# Tuning an antibody Fv against a HicA family toxin

The target is a HicA family toxin from a type II toxin-antitoxin system. The modelled binding site spans several strands, a loop connecting two of them, and neighbouring helices. All structures and outcomes here come from computation, and no affinity has been measured.

Target sequence: MSKLTIISSKEMVAILKRLGFDEIRQTGSHKFFSRQDGRNTVLPMHSKDLKRGLIKAILKDIGISDEEYEIMRKD

Starting Fv: VH: QVQLVQSGAEVKKPGSSVKVSCKASGGSFSNDAIHWVRQAPGQGLEYLGYINVNVGYTNYNEKFKGRVTITADKSTSTAYMELSSLRSEDTAVYYCARREHIRGGYPSFYWGQGTMVTVSS VL: DVVMTQSPLSLPVTLGQPASISCRSSQSLLLPFGYNYLYWFQQRPGQSPRRLIYKASNRDSGVPDRFSGSGSGTDFTLKISRVEAEDVGVYYCMQALHNPSTFGQGTKLEIK

Structure prediction before any mutation:
């Protein structure tokens, strides 16, 4: 498996919204997202390059694979 | 091995409040949401809301907004649902439920045994 | 609220015969990668509900393979290939995509 491709916070918000997550609040530079099935995640805003460790943590929170992420981010 | 054990049955007067507890054992308490559902006698299931224990975020069915409060205590692995301003139509069995946090396998979804709340004058 | 409509509401069935329950959602439950946020629950007489199917087609742990779920978008089906006596109860579909989560009316399965 290749290393996860780095994307911006803005690109990650777009992915989260396509996966049915809604922004539920913002505290400082962090936005919190939740979906009706009870999954949630947190995202620091204004990053041009999210760290791979953070991207991986978000994917685990939202229940998608690395392969699904790589497909999703290309849109 | 995940179990959800709820508090016992309650009889309440209209206008009062009830607080139902849901104690989780086995598995991790804070990794997934705790959901609350009720069932009036002879009726179907009705969703009340959930709490994501990890974040402390609650989401309520708007039908009950203002009357329902869902909380959790991580130290005791217990979730609570409080319903205020009780009416006779709130007579129901109240269930908590959660998704098991999955370790290398299938998710499972567990329900508590239910708590009968009877509202009568 | 998203309305979940089940059909039939009463389902008498002969032991060993198949059974089929329809669930229709007033809004699409489909998200990317073919995920449908549609769940099936079984409630046996006098018991708490039990989840049978998650995300439209995936059996929960311990659910017999005679149960299967199918469908996408707004139309979903639960099938029991050969009904057994222990299958008596009420079956509910539920959507968990749109706030609030909502259930169908329930389908009572009985042995005739």
């Amino acid at each position: 498996m290749s290393k996860l491709t780095i994307i911006s916070s803005k690109e990650m918000v777009a992915i989260l919204k396509r996966l049915g997550f809604d922004e539920i609040r913002q505290t400082g530079s962090h936005k919190f997202f939740s979906r009706q099935d009870g999954r949630n995640t947190v995202l620091p805003m204004h990053s041009k390059d999210l760290k791979r460790g953070l991207i991986k943590a978000i994917l685990k929170d939202i229940g998608i694979s690395d392969e699904e992420y790589e497909i999703m981010r290309k849109d | 091995q995940v179990q959800l054990v709820q508090s016992g049955a309650e009889v309440k007067k209209p206008g009062s409040s009830v607080k139902v507890s849901c104690k989780a054992s086995g598995g991790s308490f804070s990794n997934d949401a705790i959901h609350w559902v009720r069932q009036a006698p002879g009726q179907g299931l009705e969703y009340l809301g959930y709490i994501n224990v990890n974040v402390g975020y609650t989401n309520y069915n708007e039908k009950f907004k203002g009357r329902v409060t869902i909380t959790a205590d991580k130290s005791t692995s217990t979730a609570y649902m409080e319903l205020s301003s009780l009416r006779s139509e709130d007579t129901a069995v109240y269930y908590c439920a959660r998704r098991e946090h999955i370790r290398g396998g299938y998710p499972s979804f567990y329900w508590g045994q239910g708590t009968m709340v009877t509202v009568s004058s | 609220d998203v309305v979940m409509t089940q059909s039939p509401l009463s389902l008498p069935v002969t032991l060993g015969q198949p059974a089929s329950i329809s669930c229709r959602s007033s809004q699409s439950l489909l998200l990317p990668f073919g995920y449908n946020y549609l769940y099936w629950f079984q409630q046996r007489p006098g018991q708490s509900p039990r989840r049978l199917i998650y995300k439209a087609s995936n059996r929960d742990s311990g659910v017999p393979d005679r149960f299967s779920g199918s469908g996408s978008g707004t139309d979903f089906t639960l099938k029991i290939s050969r009904v057994e006596a222990e299958d008596v109860g009420v079956y509910y579909c539920m959507q968990a995509l749109h706030n609030p989560s909502t259930f169908g009316q329930g389908t009572k399965l009985e042995i005739k």

Antibody residues carry HC (heavy chain) or LC (light chain), while residues without a prefix belong to the target. Numbering is sequential along each chain. Every variant is made from, and compared with, the baseline: the best design so far, initially the starting Fv.

## Variant 1: HC V55Q and HC Y57Q

In CDR-H2, HC V55 rests against the target's F32, and HC Y57 against I24 and S34. Changing both to glutamine is expected to reduce affinity. No reliable pose emerges, but flexible polar side chains probably suit this largely hydrophobic patch poorly.

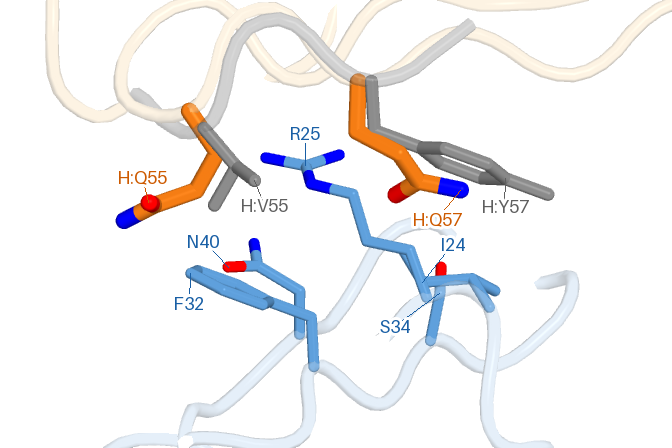
HC V55Q and HC Y57Q overlaid on the baseline pose near I24, F32 and S34, with old side chains gray, new ones orange and target residues blue. These views use one predicted model apiece and draw its polar contacts as dashes; the text follows the consensus of the predictions, so the two can differ.

## Variant 2: LC S101Y

Tyrosine replaces LC S101, a CDR-L3 serine that hydrogen-bonds to Q36. Predicted binding is much weaker, and the complex cannot be modelled with confidence. The ring may be too large for the space beside the target loop.

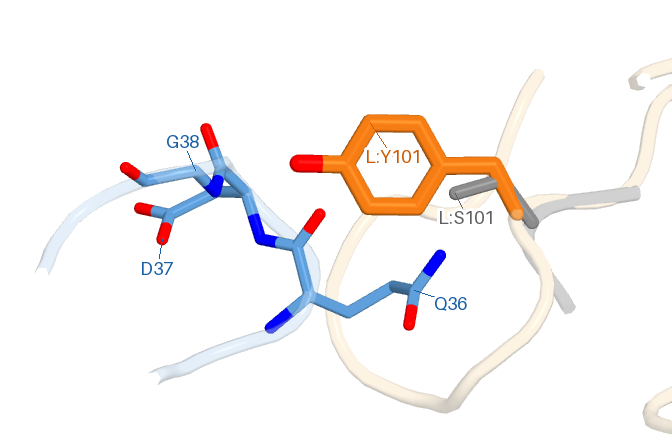
LC S101Y overlaid on the baseline pose near Q36, D37 and G38.

## Variant 3: LC F33W and LC N99S

LC F33 in CDR-L1 lies against helical residues L19, I71 and M72, while LC N99 in CDR-L3 touches Q36. With tryptophan and serine in their places, predicted binding is essentially unchanged, so the baseline stays.

The tryptophan contacts R18, L19 and M72 and hydrogen-bonds to D75, and the serine bonds to Q36. Losses elsewhere, including LC Y37's bond to R35, may offset these gains.

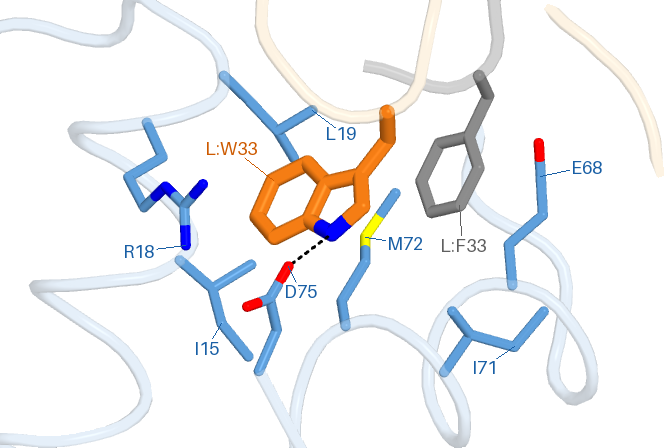
LC F33W among R18, L19, M72 and D75.

## Variant 4: HC Y57W and LC L31W

Tryptophans replace HC Y57, which covers I24 and S34, and LC L31, which meets L19 from CDR-L1. The modelled interaction gets much weaker, with no dependable pose. Crowding at either site could be responsible.

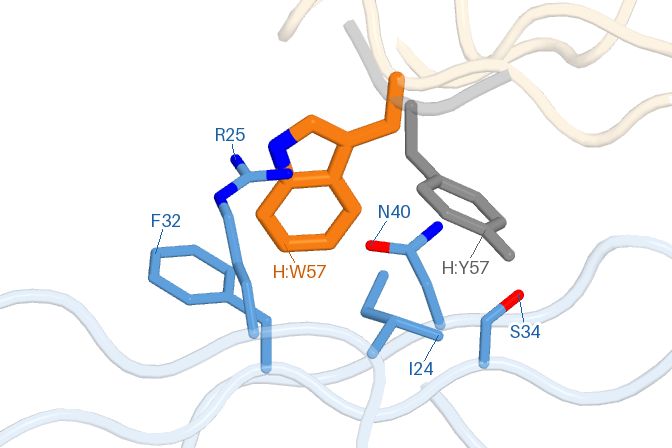
HC Y57W overlaid on the baseline pose near I24 and S34.

## Variant 5: HC Y57H

Here only HC Y57 changes, bringing histidine to I24 and S34. Predicted affinity stays about level, and the mutation is not kept. Histidine retains the I24 contact, although HC Y50 and HC N52 each lose a hydrogen bond. A smaller ring seems sufficient here.

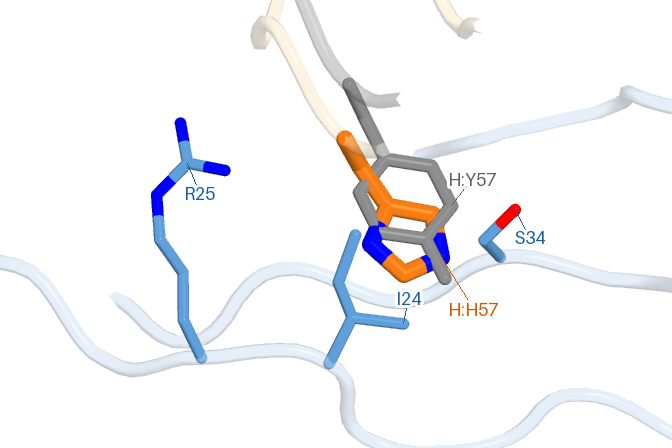
HC Y57H beside I24, R25 and S34.

## Variant 6: LC F33D and LC A96L

Aspartate replaces LC F33 against L19, I71 and M72, and leucine replaces LC A96, a CDR-L3 neighbour of D37. The variant is predicted to bind about as tightly as the baseline, which stands.

The aspartate keeps only L19, while the leucine touches Q36 and hydrogen-bonds through its backbone to R35. A loss at one site may balance a gain at the other.

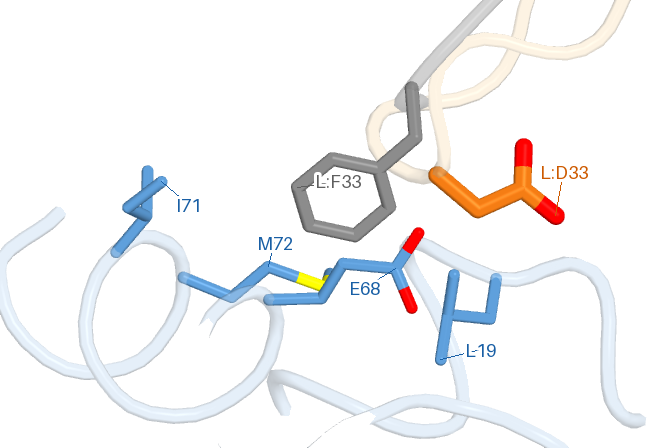
LC F33D near L19, I71 and M72.

## Variant 7: HC Y50M and LC Y35H

HC Y50 in CDR-H2 hydrogen-bonds to S34 and the R35 backbone and leans on Q36 and G38. LC Y35 in CDR-L1 bonds to E68. Substituting methionine and histidine, respectively, is expected to reduce affinity sharply. The pose is uncertain, but methionine's lack of a ring and hydroxyl may contribute.

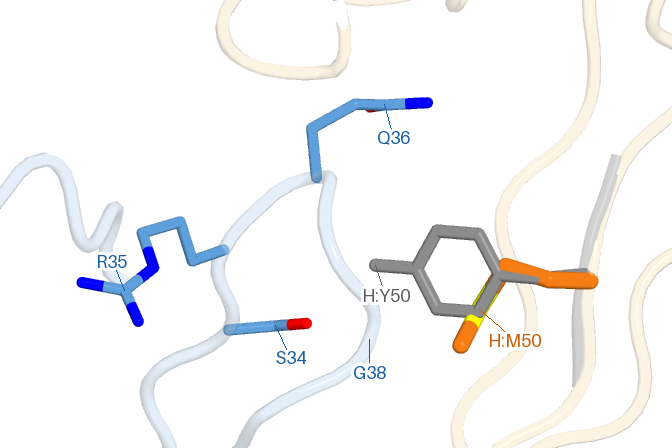
HC Y50M overlaid on the baseline pose near S34, R35 and Q36.

## Variant 8: LC Y35F and LC Y37P

These CDR-L1 mutations remove the hydroxyls of LC Y35 and LC Y37, which bond to E68 and R35, respectively. The modelled interaction holds steady, and neither is adopted.

The phenylalanine lies against R35, the proline makes no lasting contact, and HC H101 reaches D61. The two hydrogen bonds appear replaceable.

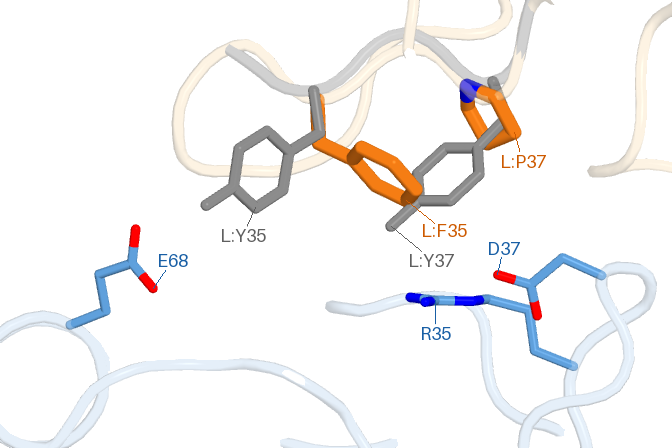
LC Y35F and LC Y37P near R35, D37 and E68.

## Variant 9: LC S101R

Arginine now takes the place of LC S101, the serine bonded to Q36. This variant is predicted to bind far more weakly and has no trustworthy pose. Since tyrosine and arginine differ chemically but are both large, limited room is the likely explanation.

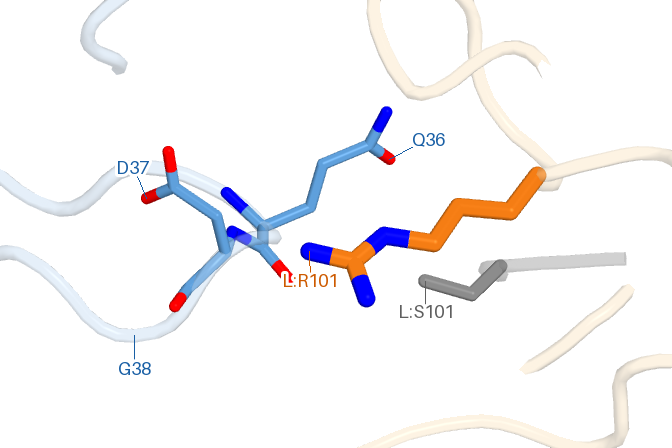
LC S101R beside Q36, D37 and G38.

## Variant 10: LC P32G and LC F33N

Glycine replaces LC P32, which grazes R18 and M72, and asparagine replaces LC F33 on L19, I71 and M72. Predicted binding is weaker, and the antibody's placement is unclear. Glycine may loosen CDR-L1 just as its hydrophobic contact shrinks.

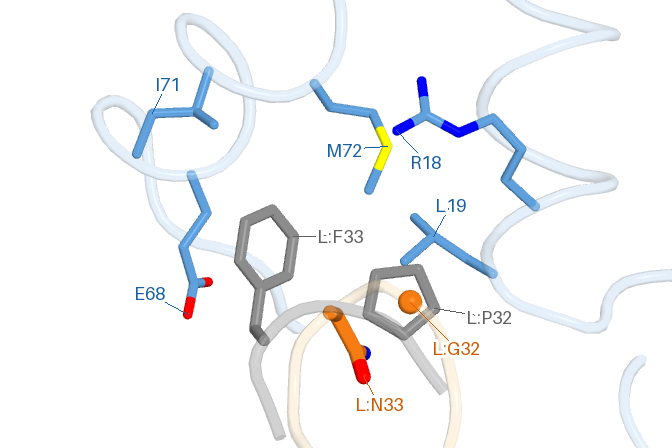
LC P32G and LC F33N overlaid on the baseline pose near R18, L19 and M72.

## Variant 11: HC Y50L

HC Y50, which engages S34, R35, Q36 and G38, becomes leucine. The modelled interaction gets weaker, leaving no reliable contacts to inspect. This single mutation suggests that hydrophobicity alone cannot replace tyrosine's flat ring and polar tip.

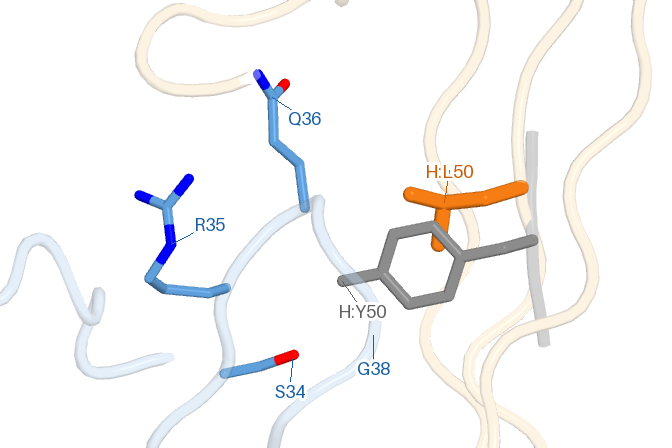
HC Y50L near S34, R35, Q36 and G38.

## Variant 12: HC N31K and HC D32S

Neither HC N31 nor HC D32 in CDR-H1 touches the target consistently. Changing them to lysine and serine is expected to enhance affinity greatly, and this variant becomes the baseline.

Both new residues brush G38, and the lysine also grazes D37. The pose shifts: HC A33 moves from G38 to D37, HC H35 bonds to the Q36 backbone, and HC Y50 loses both hydrogen bonds. A more positive CDR-H1 plausibly suits the acidic D37, though neither mutation can be credited alone.

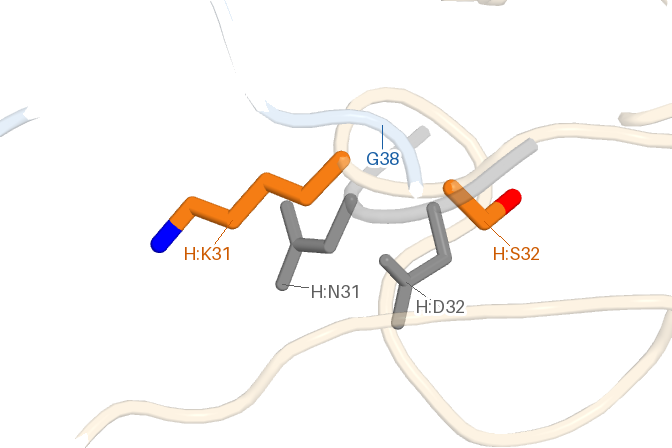
HC N31K and HC D32S near G38, with the previous binder overlaid on the new pose.

## Variant 13: HC Y57N and HC N59S

HC Y57 now contacts D22, I24 and S34, while nearby HC N59 just reaches D22. With asparagine and serine there, predicted binding is much weaker.

The asparagine keeps only I24, and the serine has no stable partner. The pose shifts, and HC N52 loses bonds to the R35 and R39 backbones. The lost ring may have helped position CDR-H2.

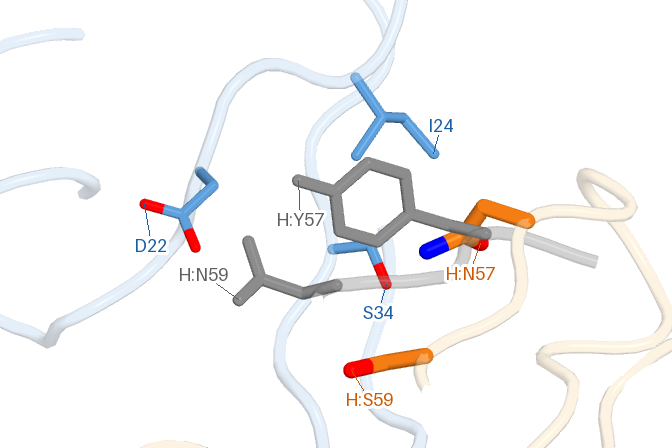
HC Y57N and HC N59S beside D22, I24 and S34.

## Variant 14: HC S32H and LC F33H

Histidines replace HC S32, which skims G38, and LC F33, now against E68, I71 and M72. The variant is predicted to bind more weakly. HC H32 still only skims G38, while LC H33 loses I71. Poorer hydrophobic coverage is one possible cause, but the mutations' effects cannot be separated.

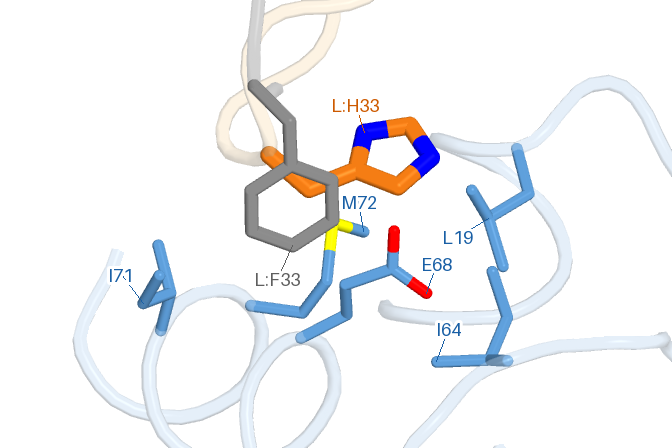
LC F33H near E68, I71 and M72.

## Variant 15: LC A96L

LC A96, whose backbone now bonds to R35, becomes leucine with no accompanying mutation. The modelled interaction gets stronger, and the leucine joins the baseline.

The backbone bond persists, HC N54 gains a hydrogen bond to N40, and HC Y57 leaves D22 and S34. Leucine adds no direct contact, so its benefit may be indirect.

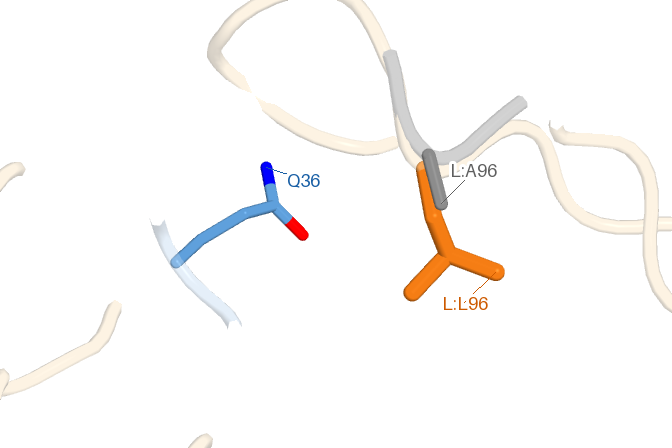
LC A96L beside Q36.

## Variant 16: LC L96R and LC L97M

LC L96 and LC L97 in CDR-L3 both bond to R35 through their backbones. Introducing arginine and methionine is expected to reduce affinity greatly.

The arginine's backbone bonds to R35 and Q36, but the methionine only brushes R18, G20 and R35. Elsewhere, HC N54 loses its N40 bond and LC F33 loses I71. Added positive charge near R35 may be unfavorable.

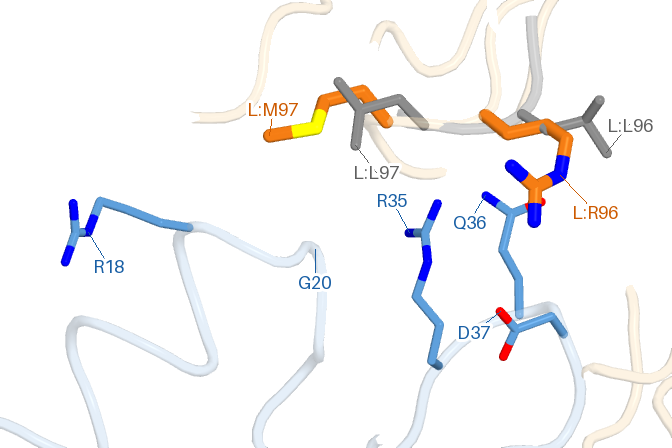
LC L96R and LC L97M near R18, R35 and Q36.

## Variant 17: HC P107E

Glutamate replaces HC P107, a CDR-H3 proline with no persistent target contact. Predicted binding is stronger, making this the new baseline.

The glutamate has no steady partner either. HC N52 gains a bond to the G38 backbone and HC N54 settles against N40, while LC L96 and LC L97 lose their R35 bonds. These contacts do not clearly explain the gain, which might reflect altered loop shape or charge.

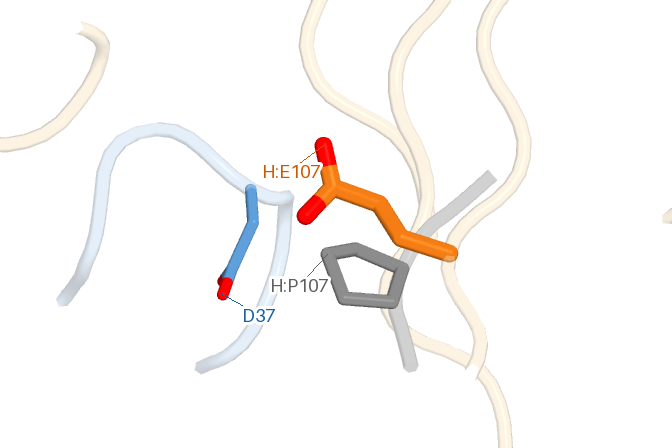
HC P107E shown with D37.

## Variant 18: HC R99V

HC R99 in CDR-H3 contacts Q36 and D37 and hydrogen-bonds to Q36, but sits near the similarly charged R35. Valine leaves predicted affinity much the same and is not retained.

It keeps the D37 contact. Hydrogen bonds form elsewhere to S34, R35 and Q36, while LC S101 loses its bond to Q36. Relief of repulsion may balance the lost interactions.

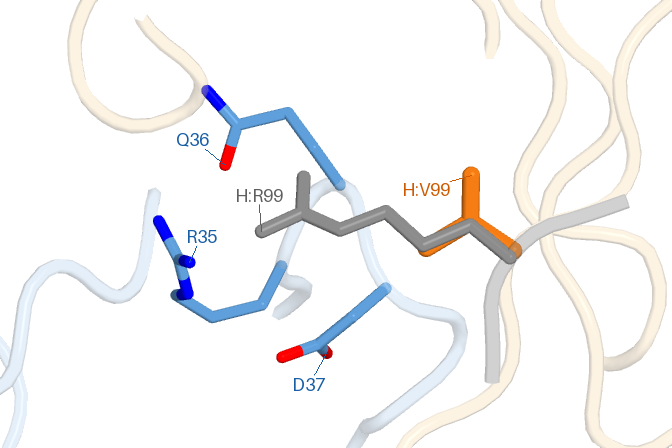
HC R99V beside R35, Q36 and D37.

## The final design

The best design is variant 17, carrying HC N31K, HC D32S, HC P107E and LC A96L. It is predicted to bind far more tightly than the starting Fv, with a confidently modelled interface.

Final Fv: VH: QVQLVQSGAEVKKPGSSVKVSCKASGGSFSKSAIHWVRQAPGQGLEYLGYINVNVGYTNYNEKFKGRVTITADKSTSTAYMELSSLRSEDTAVYYCARREHIRGGYESFYWGQGTMVTVSS VL: DVVMTQSPLSLPVTLGQPASISCRSSQSLLLPFGYNYLYWFQQRPGQSPRRLIYKASNRDSGVPDRFSGSGSGTDFTLKISRVEAEDVGVYYCMQLLHNPSTFGQGTKLEIK

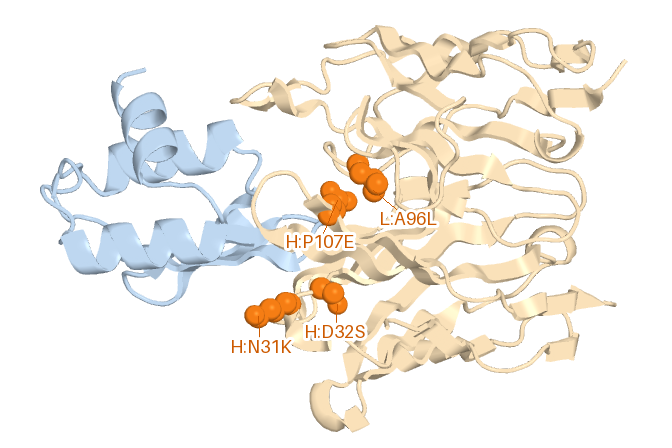
The final complex, with the target pale blue, the binder pale orange and side chains that differ from the start as orange spheres.

## What this target wants from a binder

The predictions favor a close fit around the Q36–D37 loop. HC A33, HC H35, HC Y50, HC R99, HC H101, LC N99 and LC S101 surround it, while HC N52 and HC N54 hydrogen-bond to the adjoining strands. Among the residues tried, a small serine is preferred at LC 101 and tyrosine at HC 50, whereas HC 99 accepts arginine or valine.

Hydrophobic contacts flank this centre. HC V55 and HC Y57 cover I24, with histidine also tolerated at HC 57. LC L31, LC P32 and LC F33 cover L19, I71 and M72, although LC 33 accepts tryptophan or aspartate in the pairings tested.

The models also reward changes that add little direct contact: the HC K31 and HC S32 pair, leucine at LC 96 and glutamate at HC 107.

They disfavor bulk at LC 101 and an aliphatic replacement for HC Y50. Paired mutations warn, less conclusively, against amides at HC 57, tryptophans at both HC 57 and LC 31, glycine at LC 32 and arginine at LC 96.